# Designing a minibinder for a Devosia DUF4431 domain-containing protein

Our target is a DUF4431 domain-containing protein from Devosia: MRFHGVVIGATMAVLAGAPTQGQEQCLAADAPATLTGFLVTGIFPGPPEFGSVQKGDAPYEAQFLYMLEPVCTGAVGPLQIVQLACADTPLAAGEAIAVSGTLFEAHTGYHRAPLLLACD

Our starting minibinder: QKLPYSFEKEAPSIRKYSDEEIDAIIDKSTRYSPDKDTKAGIYIKEEDDSVRFYFIDKDGEVQERKLKRKKQ

Backbone model:
Amino acid sequence: MRFHGVVIGATMAVLAGAPTQGQEQCLAADAPATLTGFLVTGIFPGPPEFGSVQKGDAPYEAQFLYMLEPVCTGAVGPLQIVQLACADTPLAAGEAIAVSGTLFEAHTGYHRAPLLLACD
Amino acid sequence: QKLPYSFEKEAPSIRKYSDEEIDAIIDKSTRYSPDKDTKAGIYIKEEDDSVRFYFIDKDGEVQERKLKRKKQ
């Protein structure tokens, strides 16, 4: 049997890719992760200025995962929300969901949270 | 992992907020934003049985969302 994941890699217990430094499980940019939380969505101003729908910026919907506990992230400090960058995945509302993907830091006007998960 | 509770998602609430209400949100909530140059951002305020989310844009327009804990 495979001794399960556990035996093959780090422990498994918690987050994949987390640093092993004495600490528990800090999320890292550019690393895979599986996060659990609740979907929350909002309408944000998009192009051309990403500043104000009233001033003519096109609205778009952004999706976020609200986690029940803050999670350490190394450089940006603890976060309790992560933005989801899922191409076309319909996410359930009201229930906790688990989402897997690769973490990355905000770097465009569409990115409204400091850290995002590019969904698998 | 076993989650201690689930949330009921309430319908979005959109209304005009006064400058004083916006200032109170900013003062009493945790802000998440990649940008520190404006007050725009995601603001989260935990309450006894719910979590409120305020999305504030560059013009100060506010959207509110709320997750309310389901009773067991």
């Amino acid at each position: 049997m495979r001794f399960h994941g556990v035996v093959i890699g780090a422990t498994m217990a918690v987050l994949a890719g987390a640093p092993t430094q004495g600490q528990e499980q800090c999320l890292a940019a550019d690393a895979p992760a599986t996060l659990t939380g609740f979907l929350v969505t909002g309408i944000f101003p998009g192009p051309p200025e990403f500043g104000s729908v009233q001033k003519g910026d096109a609205p778009y919907e952004a999706q976020f995962l609200y986690m029940l506990e803050p999670v350490c992230t190394g450089a940006v400090g603890p976060l309790q929300i992560v933005q989801l960058a899922c191409a076309d995945t319909p996410l359930a509302a009201g229930e906790a969901i688990a989402v897997s993907g690769t973490l990355f830091e905000a770097h465009t006007g569409y990115h409204r949270a400091p850290l995002l998960l590019a969904c698998d | 992992q076993k989650l201690p509770y689930s949330f009921e998602k309430e319908a979005p609430s959109i209304r005009k907020y006064s400058d004083e209400e916006i200032d109170a949100i900013i003062d009493k909530s945790t802000r998440y934003s990649p940008d520190k140059d404006t007050k725009a951002g995601i603001y989260i305020k935990e309450e006894d049985d719910s979590v409120r989310f305020y999305f504030i844009d560059k013009d100060g327009e506010v959207q509110e969302r709320k997750l309310k804990r389901k009773k067991q």

Every structure and outcome here is a computed prediction, and none has been tested by experiment.

## 1. p.Leu3Val + p.Tyr32Gly

In the binder, loop residue Leu3 rests on target Phe38, Leu68 and Ala96, while strand residue Tyr32 lies against target Leu79 and Ile81. Placed in the starting sequence, these mutations shift predicted binding very unfavorably.

No reliable binding arrangement emerges. Glycine removes an entire aromatic side chain and tends to destabilize strands, a plausible cause, though valine may contribute. The starting design remains our parent sequence.

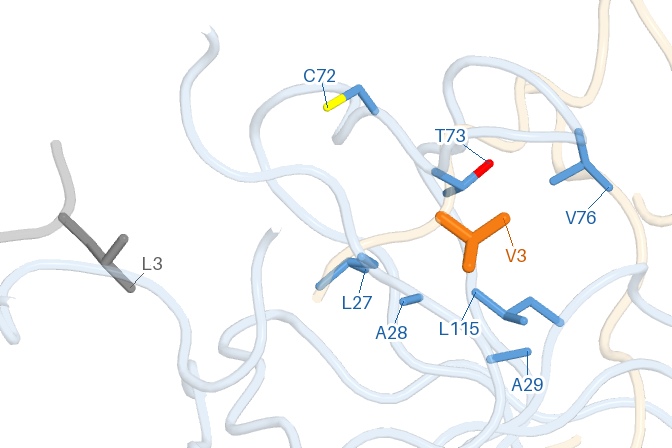
p.Leu3Val, overlaid on the earlier pose with target Leu27, Val76 and Leu115; old side chains are gray, new ones orange and target residues blue. Dashes in these pictures mark polar contacts in a single prediction; the discussion ignores those that don't recur across predictions.

## 2. p.Ile42Tyr + p.Phe53Tyr

Now two strand positions: binder Ile42 contacts target Phe64 and Arg112, and binder Phe53 contacts target Val40, Tyr66 and Ile81. This variant is predicted to underperform the parent sequence by a wide margin.

Its placement is again uncertain. Both mutations bring hydroxyls to largely hydrophobic contacts, where they may lack hydrogen-bond partners. We keep the parent.

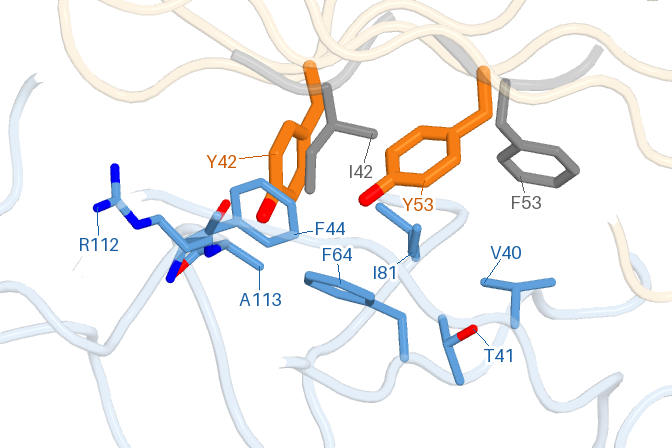
p.Ile42Tyr + p.Phe53Tyr with target Val40, Phe64, Ile81 and Arg112.

## 3. p.Pro4Met + p.Phe55Ile

Binder Pro4, in a loop, touches target Leu68; strand residue Phe55 covers target Thr41, Gly42, Phe44 and Phe64. With both mutations, the modelled complex stays about as strong as before.

Yet the binder shifts. Met4 meets target Glu95, and Ile55 keeps only Phe44. Binder Ile42 picks up target Phe44 and Ile81, perhaps compensating. The parent stays.

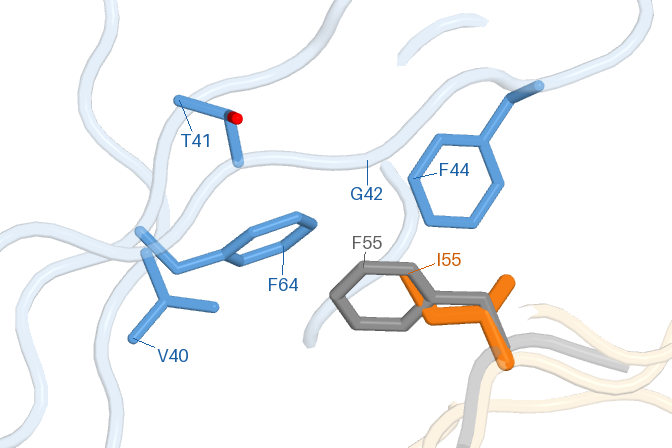
p.Phe55Ile with target Thr41, Gly42, Phe44 and Phe64.

## 4. p.Tyr5Val + p.Gln63Glu

Binder Tyr5, in the opening loop, leans on target Leu68. Gln63, in the last strand, touches target Ile43 and hydrogen-bonds to its backbone. Once these mutations are introduced, we have a tighter predicted binder.

Val5 reaches both Phe38 and Leu68, while Glu63 keeps the hydrogen bond and settles against Gly42. Binder Lys9 gains a bond to the backbone of target Leu39. Compact valine may fit better, and carboxylates accept hydrogen bonds well, but we cannot divide the credit. This becomes the parent sequence.

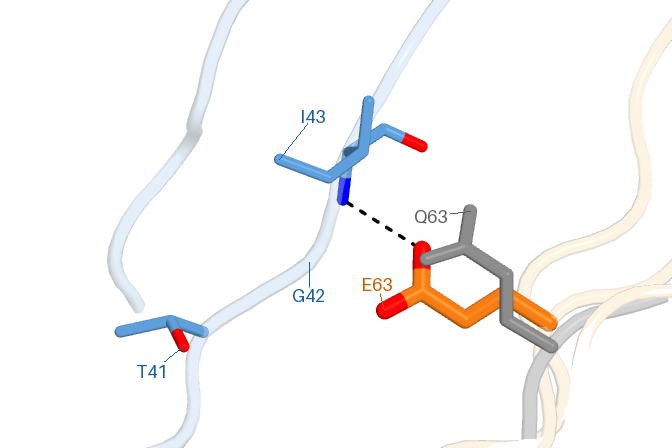
p.Gln63Glu with target Thr41, Gly42 and Ile43.

## 5. p.Tyr32Asn + p.Lys58Gly

Binder Tyr32 contacts target Leu79 and Ile81 and now also bonds to the Gln80 backbone. Loop residue Lys58 touches target Gly51 and pairs with it backbone to backbone. The thing to know about these mutations is that they greatly weaken the predicted interaction.

Gly58 preserves the backbone bond, but Asn32 retains only Ile81, suggesting that tyrosine's ring and reach matter. Neither mutation is kept.

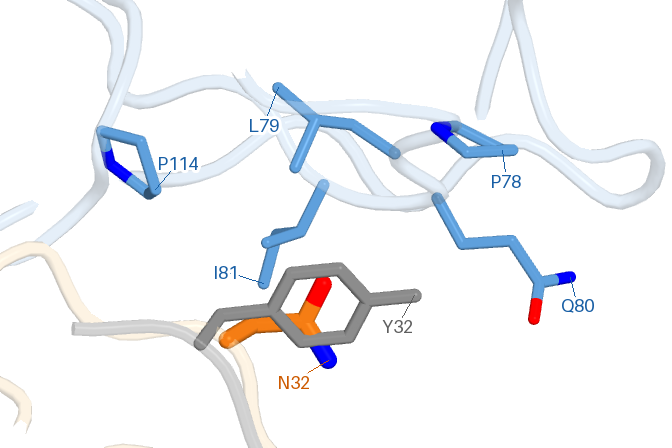
p.Tyr32Asn with target Leu79, Gln80 and Ile81.

## 6. p.Ser13Thr + p.Pro34Ala

Binder strand residue Ser13 has no lasting target contact; loop residue Pro34 sits against target Ala106, Arg112 and Ala113. In the parent sequence, these mutations leave predicted binding roughly where it was.

Thr13 stays uninvolved. Unlike proline, alanine has a backbone NH, and Ala34 forms a backbone hydrogen bond with Arg112. That may offset its lost contacts with Ala106 and Ala113. The parent is unchanged.

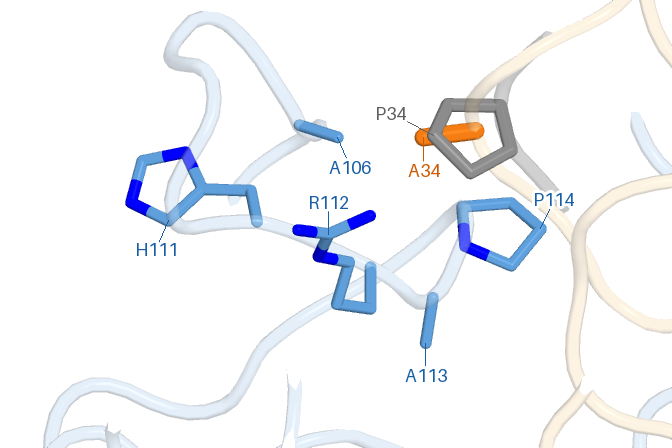
p.Pro34Ala with target Ala106, Arg112 and Ala113.

## 7. p.Phe55Met + p.Glu61Asn

Binder Phe55 covers target Thr41, Gly42 and Phe44, and Glu61, on the next strand, touches target Gln54. This variant underperforms the parent sequence in predicted binding.

Asn61 hydrogen-bonds to Gln54, but Met55 holds only Phe44. Lost coverage could matter, although isoleucine lost it too in variant 3 without a net penalty, so the explanation is incomplete. We set this pair aside.

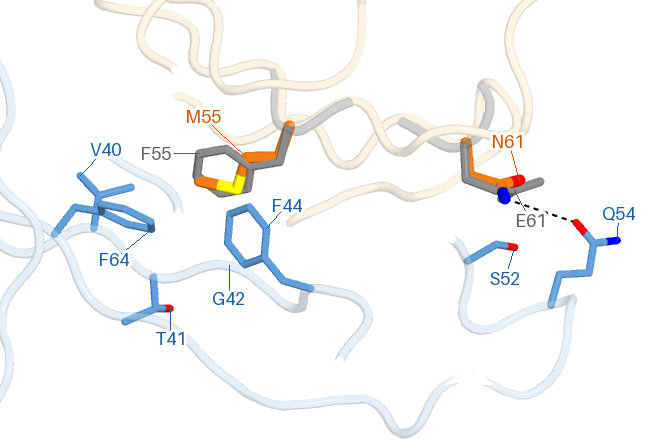
p.Phe55Met + p.Glu61Asn with target Thr41, Gly42, Phe44 and Gln54.

## 8. p.Glu46Asp + p.Phe55Tyr

Binder strand residue Glu46 hydrogen-bonds to target Tyr66 and Gln80, while Phe55 spans target Thr41, Gly42 and Phe44. Owing to these mutations, the modelled complex weakens.

Tyr55 keeps its contacts and even bonds to the Thr41 backbone. Asp46 loses Gln80, probably because it is one carbon shorter, though either mutation could be costly. The parent stands.

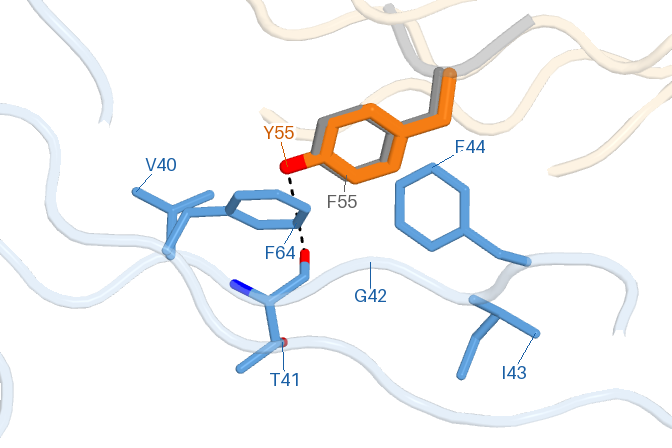
p.Phe55Tyr with target Thr41, Gly42 and Phe44.

## 9. p.Glu63Val + p.Arg65Met

On the binder's last strand, Glu63 and Arg65 hydrogen-bond to the backbone of target Ile43 and Thr41, respectively. Once both are replaced, the binder is predicted to be weaker.

Val63 only grazes Ile43, and Met65 lies on Val40. Nonpolar side chains cannot replace those bonds, which likely explains the decline. We keep the parent.

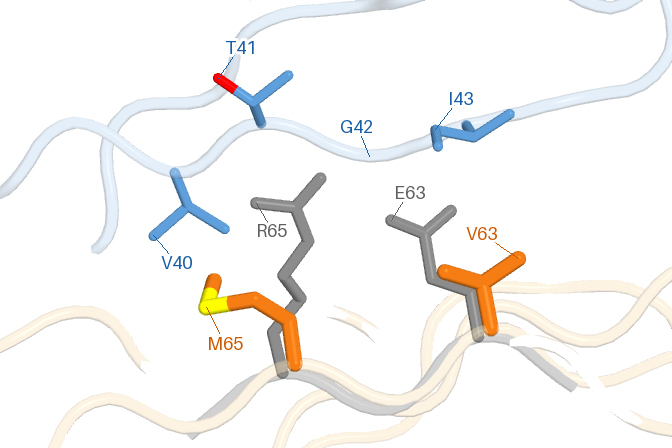
p.Glu63Val + p.Arg65Met with target Val40, Thr41 and Ile43.

## 10. p.Pro34Ala + p.Leu67Met

We return to binder Pro34, against target Ala106, Arg112 and Ala113, along with strand residue Leu67, against target Val40. What to know about this pair is that it strengthens the predicted interaction.

Ala34 again bonds to the Arg112 backbone, Met67 retains Val40, and binder Tyr32 gains packing against target Gln80. Alanine brought no net gain in variant 6, so flexible methionine, or the combination, may be responsible. Both mutations enter the parent sequence.

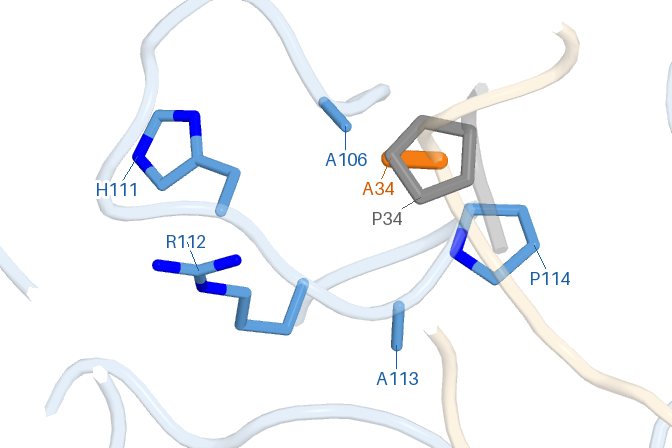
p.Pro34Ala with target Ala106, Arg112 and Ala113.

## 11. p.Tyr32Trp + p.Ser33Tyr

Binder Tyr32 lies along target Leu79, Gln80 and Ile81; its loop neighbor Ser33 only brushes target Arg112 and Pro114. Placed in the parent sequence, these mutations shift predicted binding sharply for the worse.

Trp32 finds no stable contact, Tyr33 skims Pro114, and binder Ala34 and Ile42 both lose target Arg112. The added bulk probably pushes this region away. Neither mutation continues.

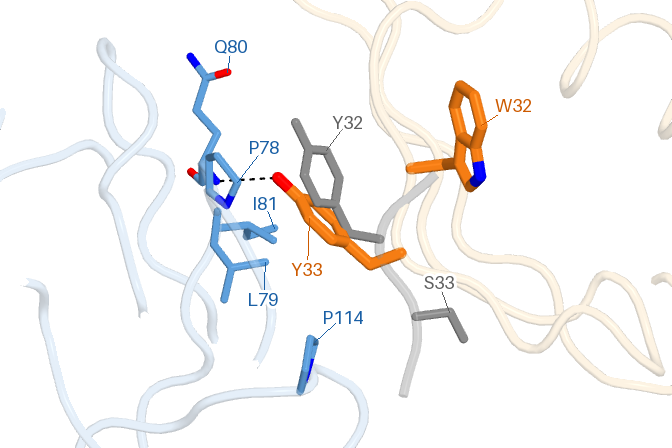
p.Tyr32Trp + p.Ser33Tyr, with the old binder overlaid on the new pose, and target Leu79, Ile81 and Pro114.

## 12. p.Asp27Lys + p.Glu61Leu

Binder Asp27, in the helix, makes no sustained target contact, while Glu61 touches target Gln54. This variant roughly matches the parent sequence in predicted binding.

Lys27 remains out of contact, and Leu61 just brushes Val53 and Gln54. Both positions appear peripheral, which would explain why the charge changes pass unnoticed. The parent stays.

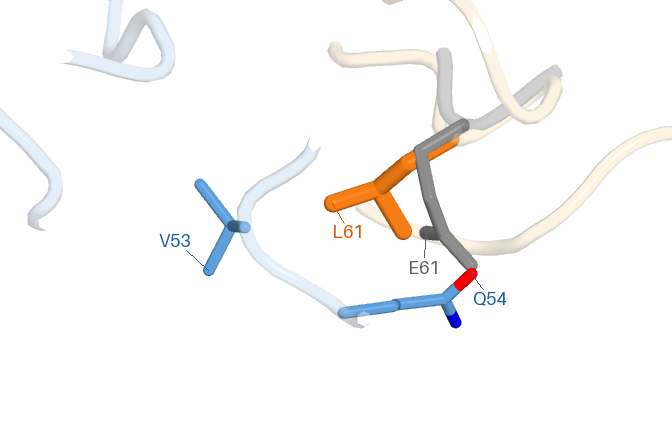
p.Glu61Leu with target Val53 and Gln54.

## 13. p.Glu46Arg + p.Phe53Trp

Binder Glu46 bonds to target Tyr66 and Gln80, and Phe53 rests on target Val40 and Tyr66. With these mutations, the modelled complex weakens considerably.

Yet Arg46 keeps both partners, and Trp53 adds Phe64 and Ile81. These contacts do not explain the result; crowding or the reversed charge might. We retain the parent.

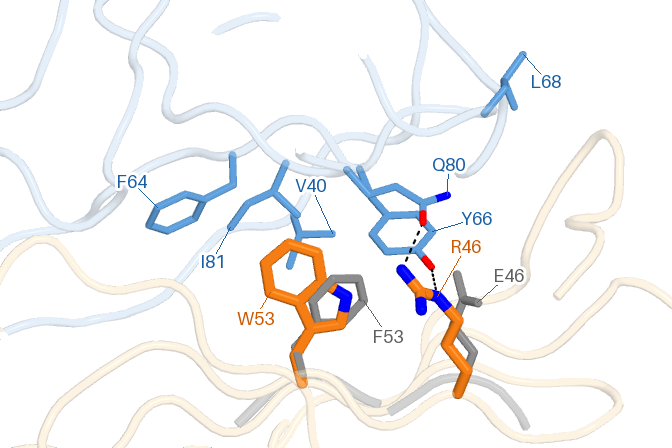
p.Glu46Arg + p.Phe53Trp with target Val40, Phe64, Tyr66, Gln80 and Ile81.

## 14. p.Glu46Tyr + p.Arg65Gln

Here binder Glu46 holds target Tyr66 and Gln80, and Arg65 bonds to the backbone of target Thr41. Once these mutations are in, the binder is expected to be much weaker.

It also moves: Tyr46 lands on Phe44, Pro45 and Arg112, while Gln65 bonds to Gln80. The original polar pairs may help keep the binder in register. The parent remains.

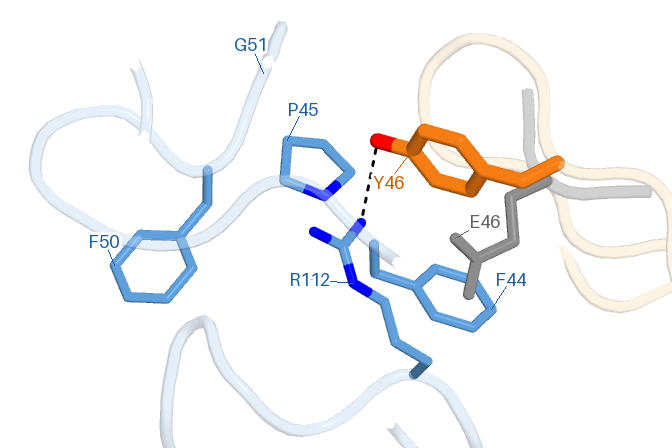
p.Glu46Tyr, with the old binder overlaid on the new pose, and target Phe44, Pro45 and Arg112.

## 15. p.Asp57Leu + p.Glu63Tyr

Binder strand residue Asp57 touches target Pro45; Glu63 touches target Gly42 and bonds to the Ile43 backbone. The point about this pair is that it markedly weakens the predicted interaction.

Leu57 adds Phe44, but Tyr63 loses the hydrogen bond, and binder Tyr32 loses target Gln80. Extra hydrophobic contact apparently cannot compensate. We discard both mutations.

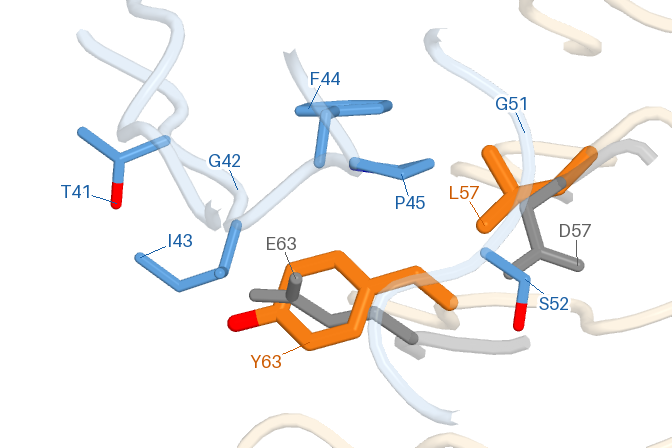
p.Asp57Leu + p.Glu63Tyr with target Gly42, Ile43, Phe44 and Pro45.

## 16. p.Ala34Tyr + p.Glu63Gln

Binder Ala34 pairs with the backbone of target Arg112, and Glu63 bonds to that of target Ile43. In the parent sequence, these mutations move predicted binding strongly in the unfavorable direction.

Tyr34 still touches Arg112 but loses the bond, perhaps because its ring prevents a close approach. Gln63 keeps its bond, though the missing charge could also matter. The parent stands.

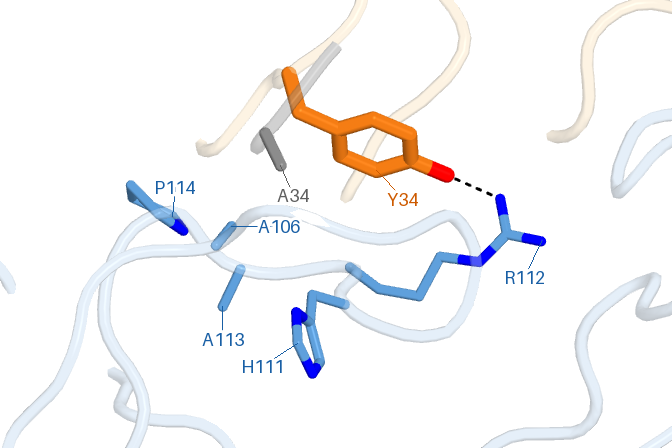
p.Ala34Tyr with target Ala106, Arg112 and Pro114.

## 17. p.Ile42Val + p.Glu63Ile

Binder Ile42 nestles against target Phe64, Arg112 and Ala113, while Glu63 bonds to target Ile43. This variant falls far short of the parent sequence in predicted binding.

Val42 contacts Phe44 and Phe64 but lets go of Arg112 and Ala113, and Ile63 cannot make the side-chain hydrogen bond. Both losses plausibly contribute. We keep the parent.

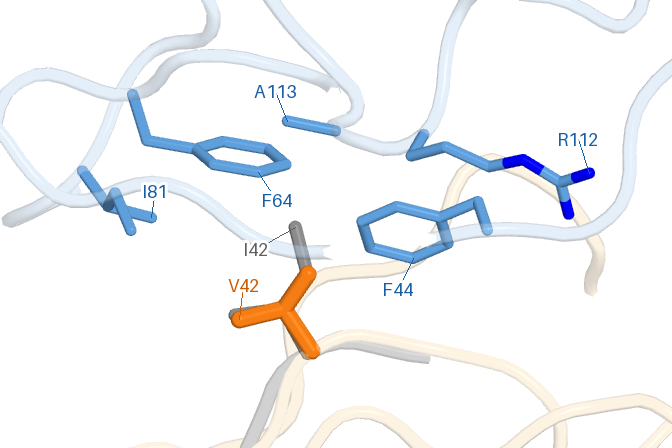
p.Ile42Val with target Phe44, Phe64, Arg112 and Ala113.

## 18. p.Ala34Leu + p.Phe53Tyr

Binder Ala34 bonds to target Arg112, and Phe53 sits on target Val40 and Tyr66. Owing to these mutations, the modelled complex becomes far weaker.

Leu34 trades Arg112 for Ala106 and Pro114, again suggesting little room for bulk. Tyr53 keeps both contacts, but its hydroxyl may be unwelcome. Neither is carried forward.

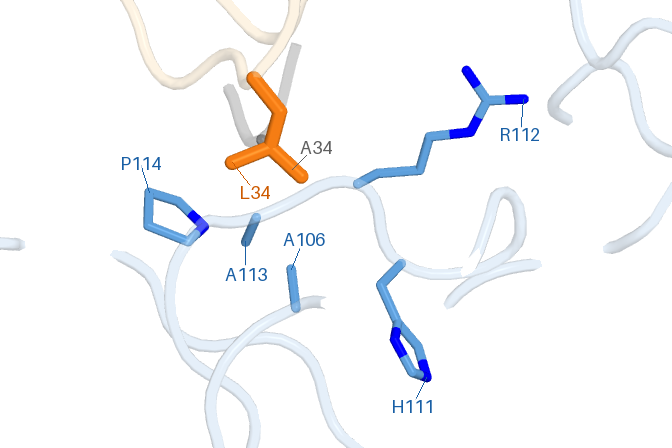
p.Ala34Leu with target Ala106, Arg112 and Pro114.

## 19. p.Ile42Glu + p.Asp57Glu

Binder Ile42 contacts target Phe64, Arg112 and Ala113, and Asp57 touches target Pro45. Once both become glutamate, we have a far weaker predicted binder.

No dependable pose is found. Burying a charge beside Phe64 is a likely cause, even with Arg112 nearby, though the longer Glu57 may contribute. The parent stays.

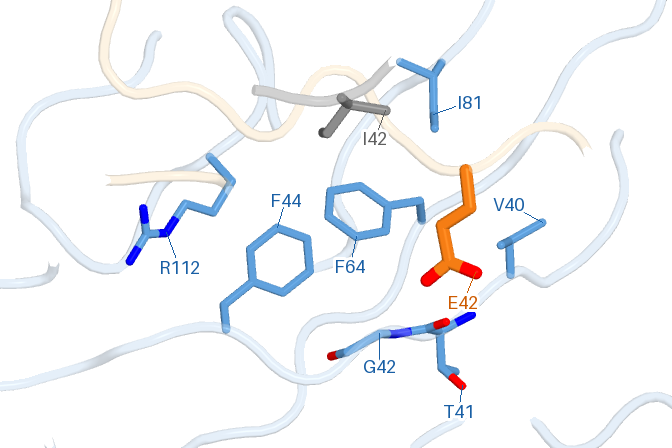
p.Ile42Glu, overlaid on the earlier pose, with target Phe44, Phe64 and Arg112.

## What this target wants

Our best design is variant 10, carrying p.Tyr5Val + p.Pro34Ala + p.Gln63Glu + p.Leu67Met. It has a confidently modelled interface and far better predicted binding than the start.

Its sequence is: QKLPVSFEKEAPSIRKYSDEEIDAIIDKSTRYSADKDTKAGIYIKEEDDSVRFYFIDKDGEVEERKMKRKKQ

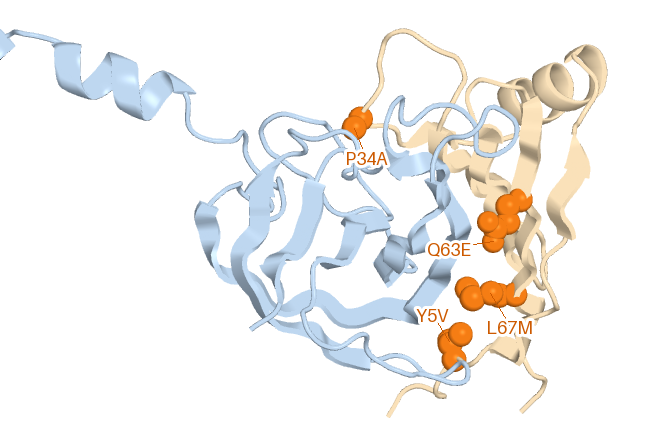
The final complex, with the target pale blue, the binder pale orange and the mutated side chains as orange spheres.

Mutations always came in pairs, so individual preferences remain inferences. The predictions favor a closely fitted hydrophobic center: binder Ile42 against target Phe64, Ile44 and Phe53 against Tyr66, and Tyr32 along Leu79 to Ile81. Binder Phe55 covers target Thr41, Gly42 and Phe44, with some room for substitution. At the edge, binder Val5 and Phe7 meet target Phe38 and Leu68, and Met67 meets Val40.

Around that center, the predictions favor polar side chains of the appropriate reach: binder Glu46 for target Tyr66 and Gln80, Glu63 for the Ile43 backbone, and Arg65 for the Thr41 backbone. A small residue at binder position 34 permits backbone pairing with target Arg112.

The predictions argue against resizing binder Tyr32 or Ile42, putting charge at 42, adding a hydroxyl or bulk at 53, crowding 34, or trading those hydrogen bonds for hydrophobic contact. For this target, fit appears to matter more than added contact.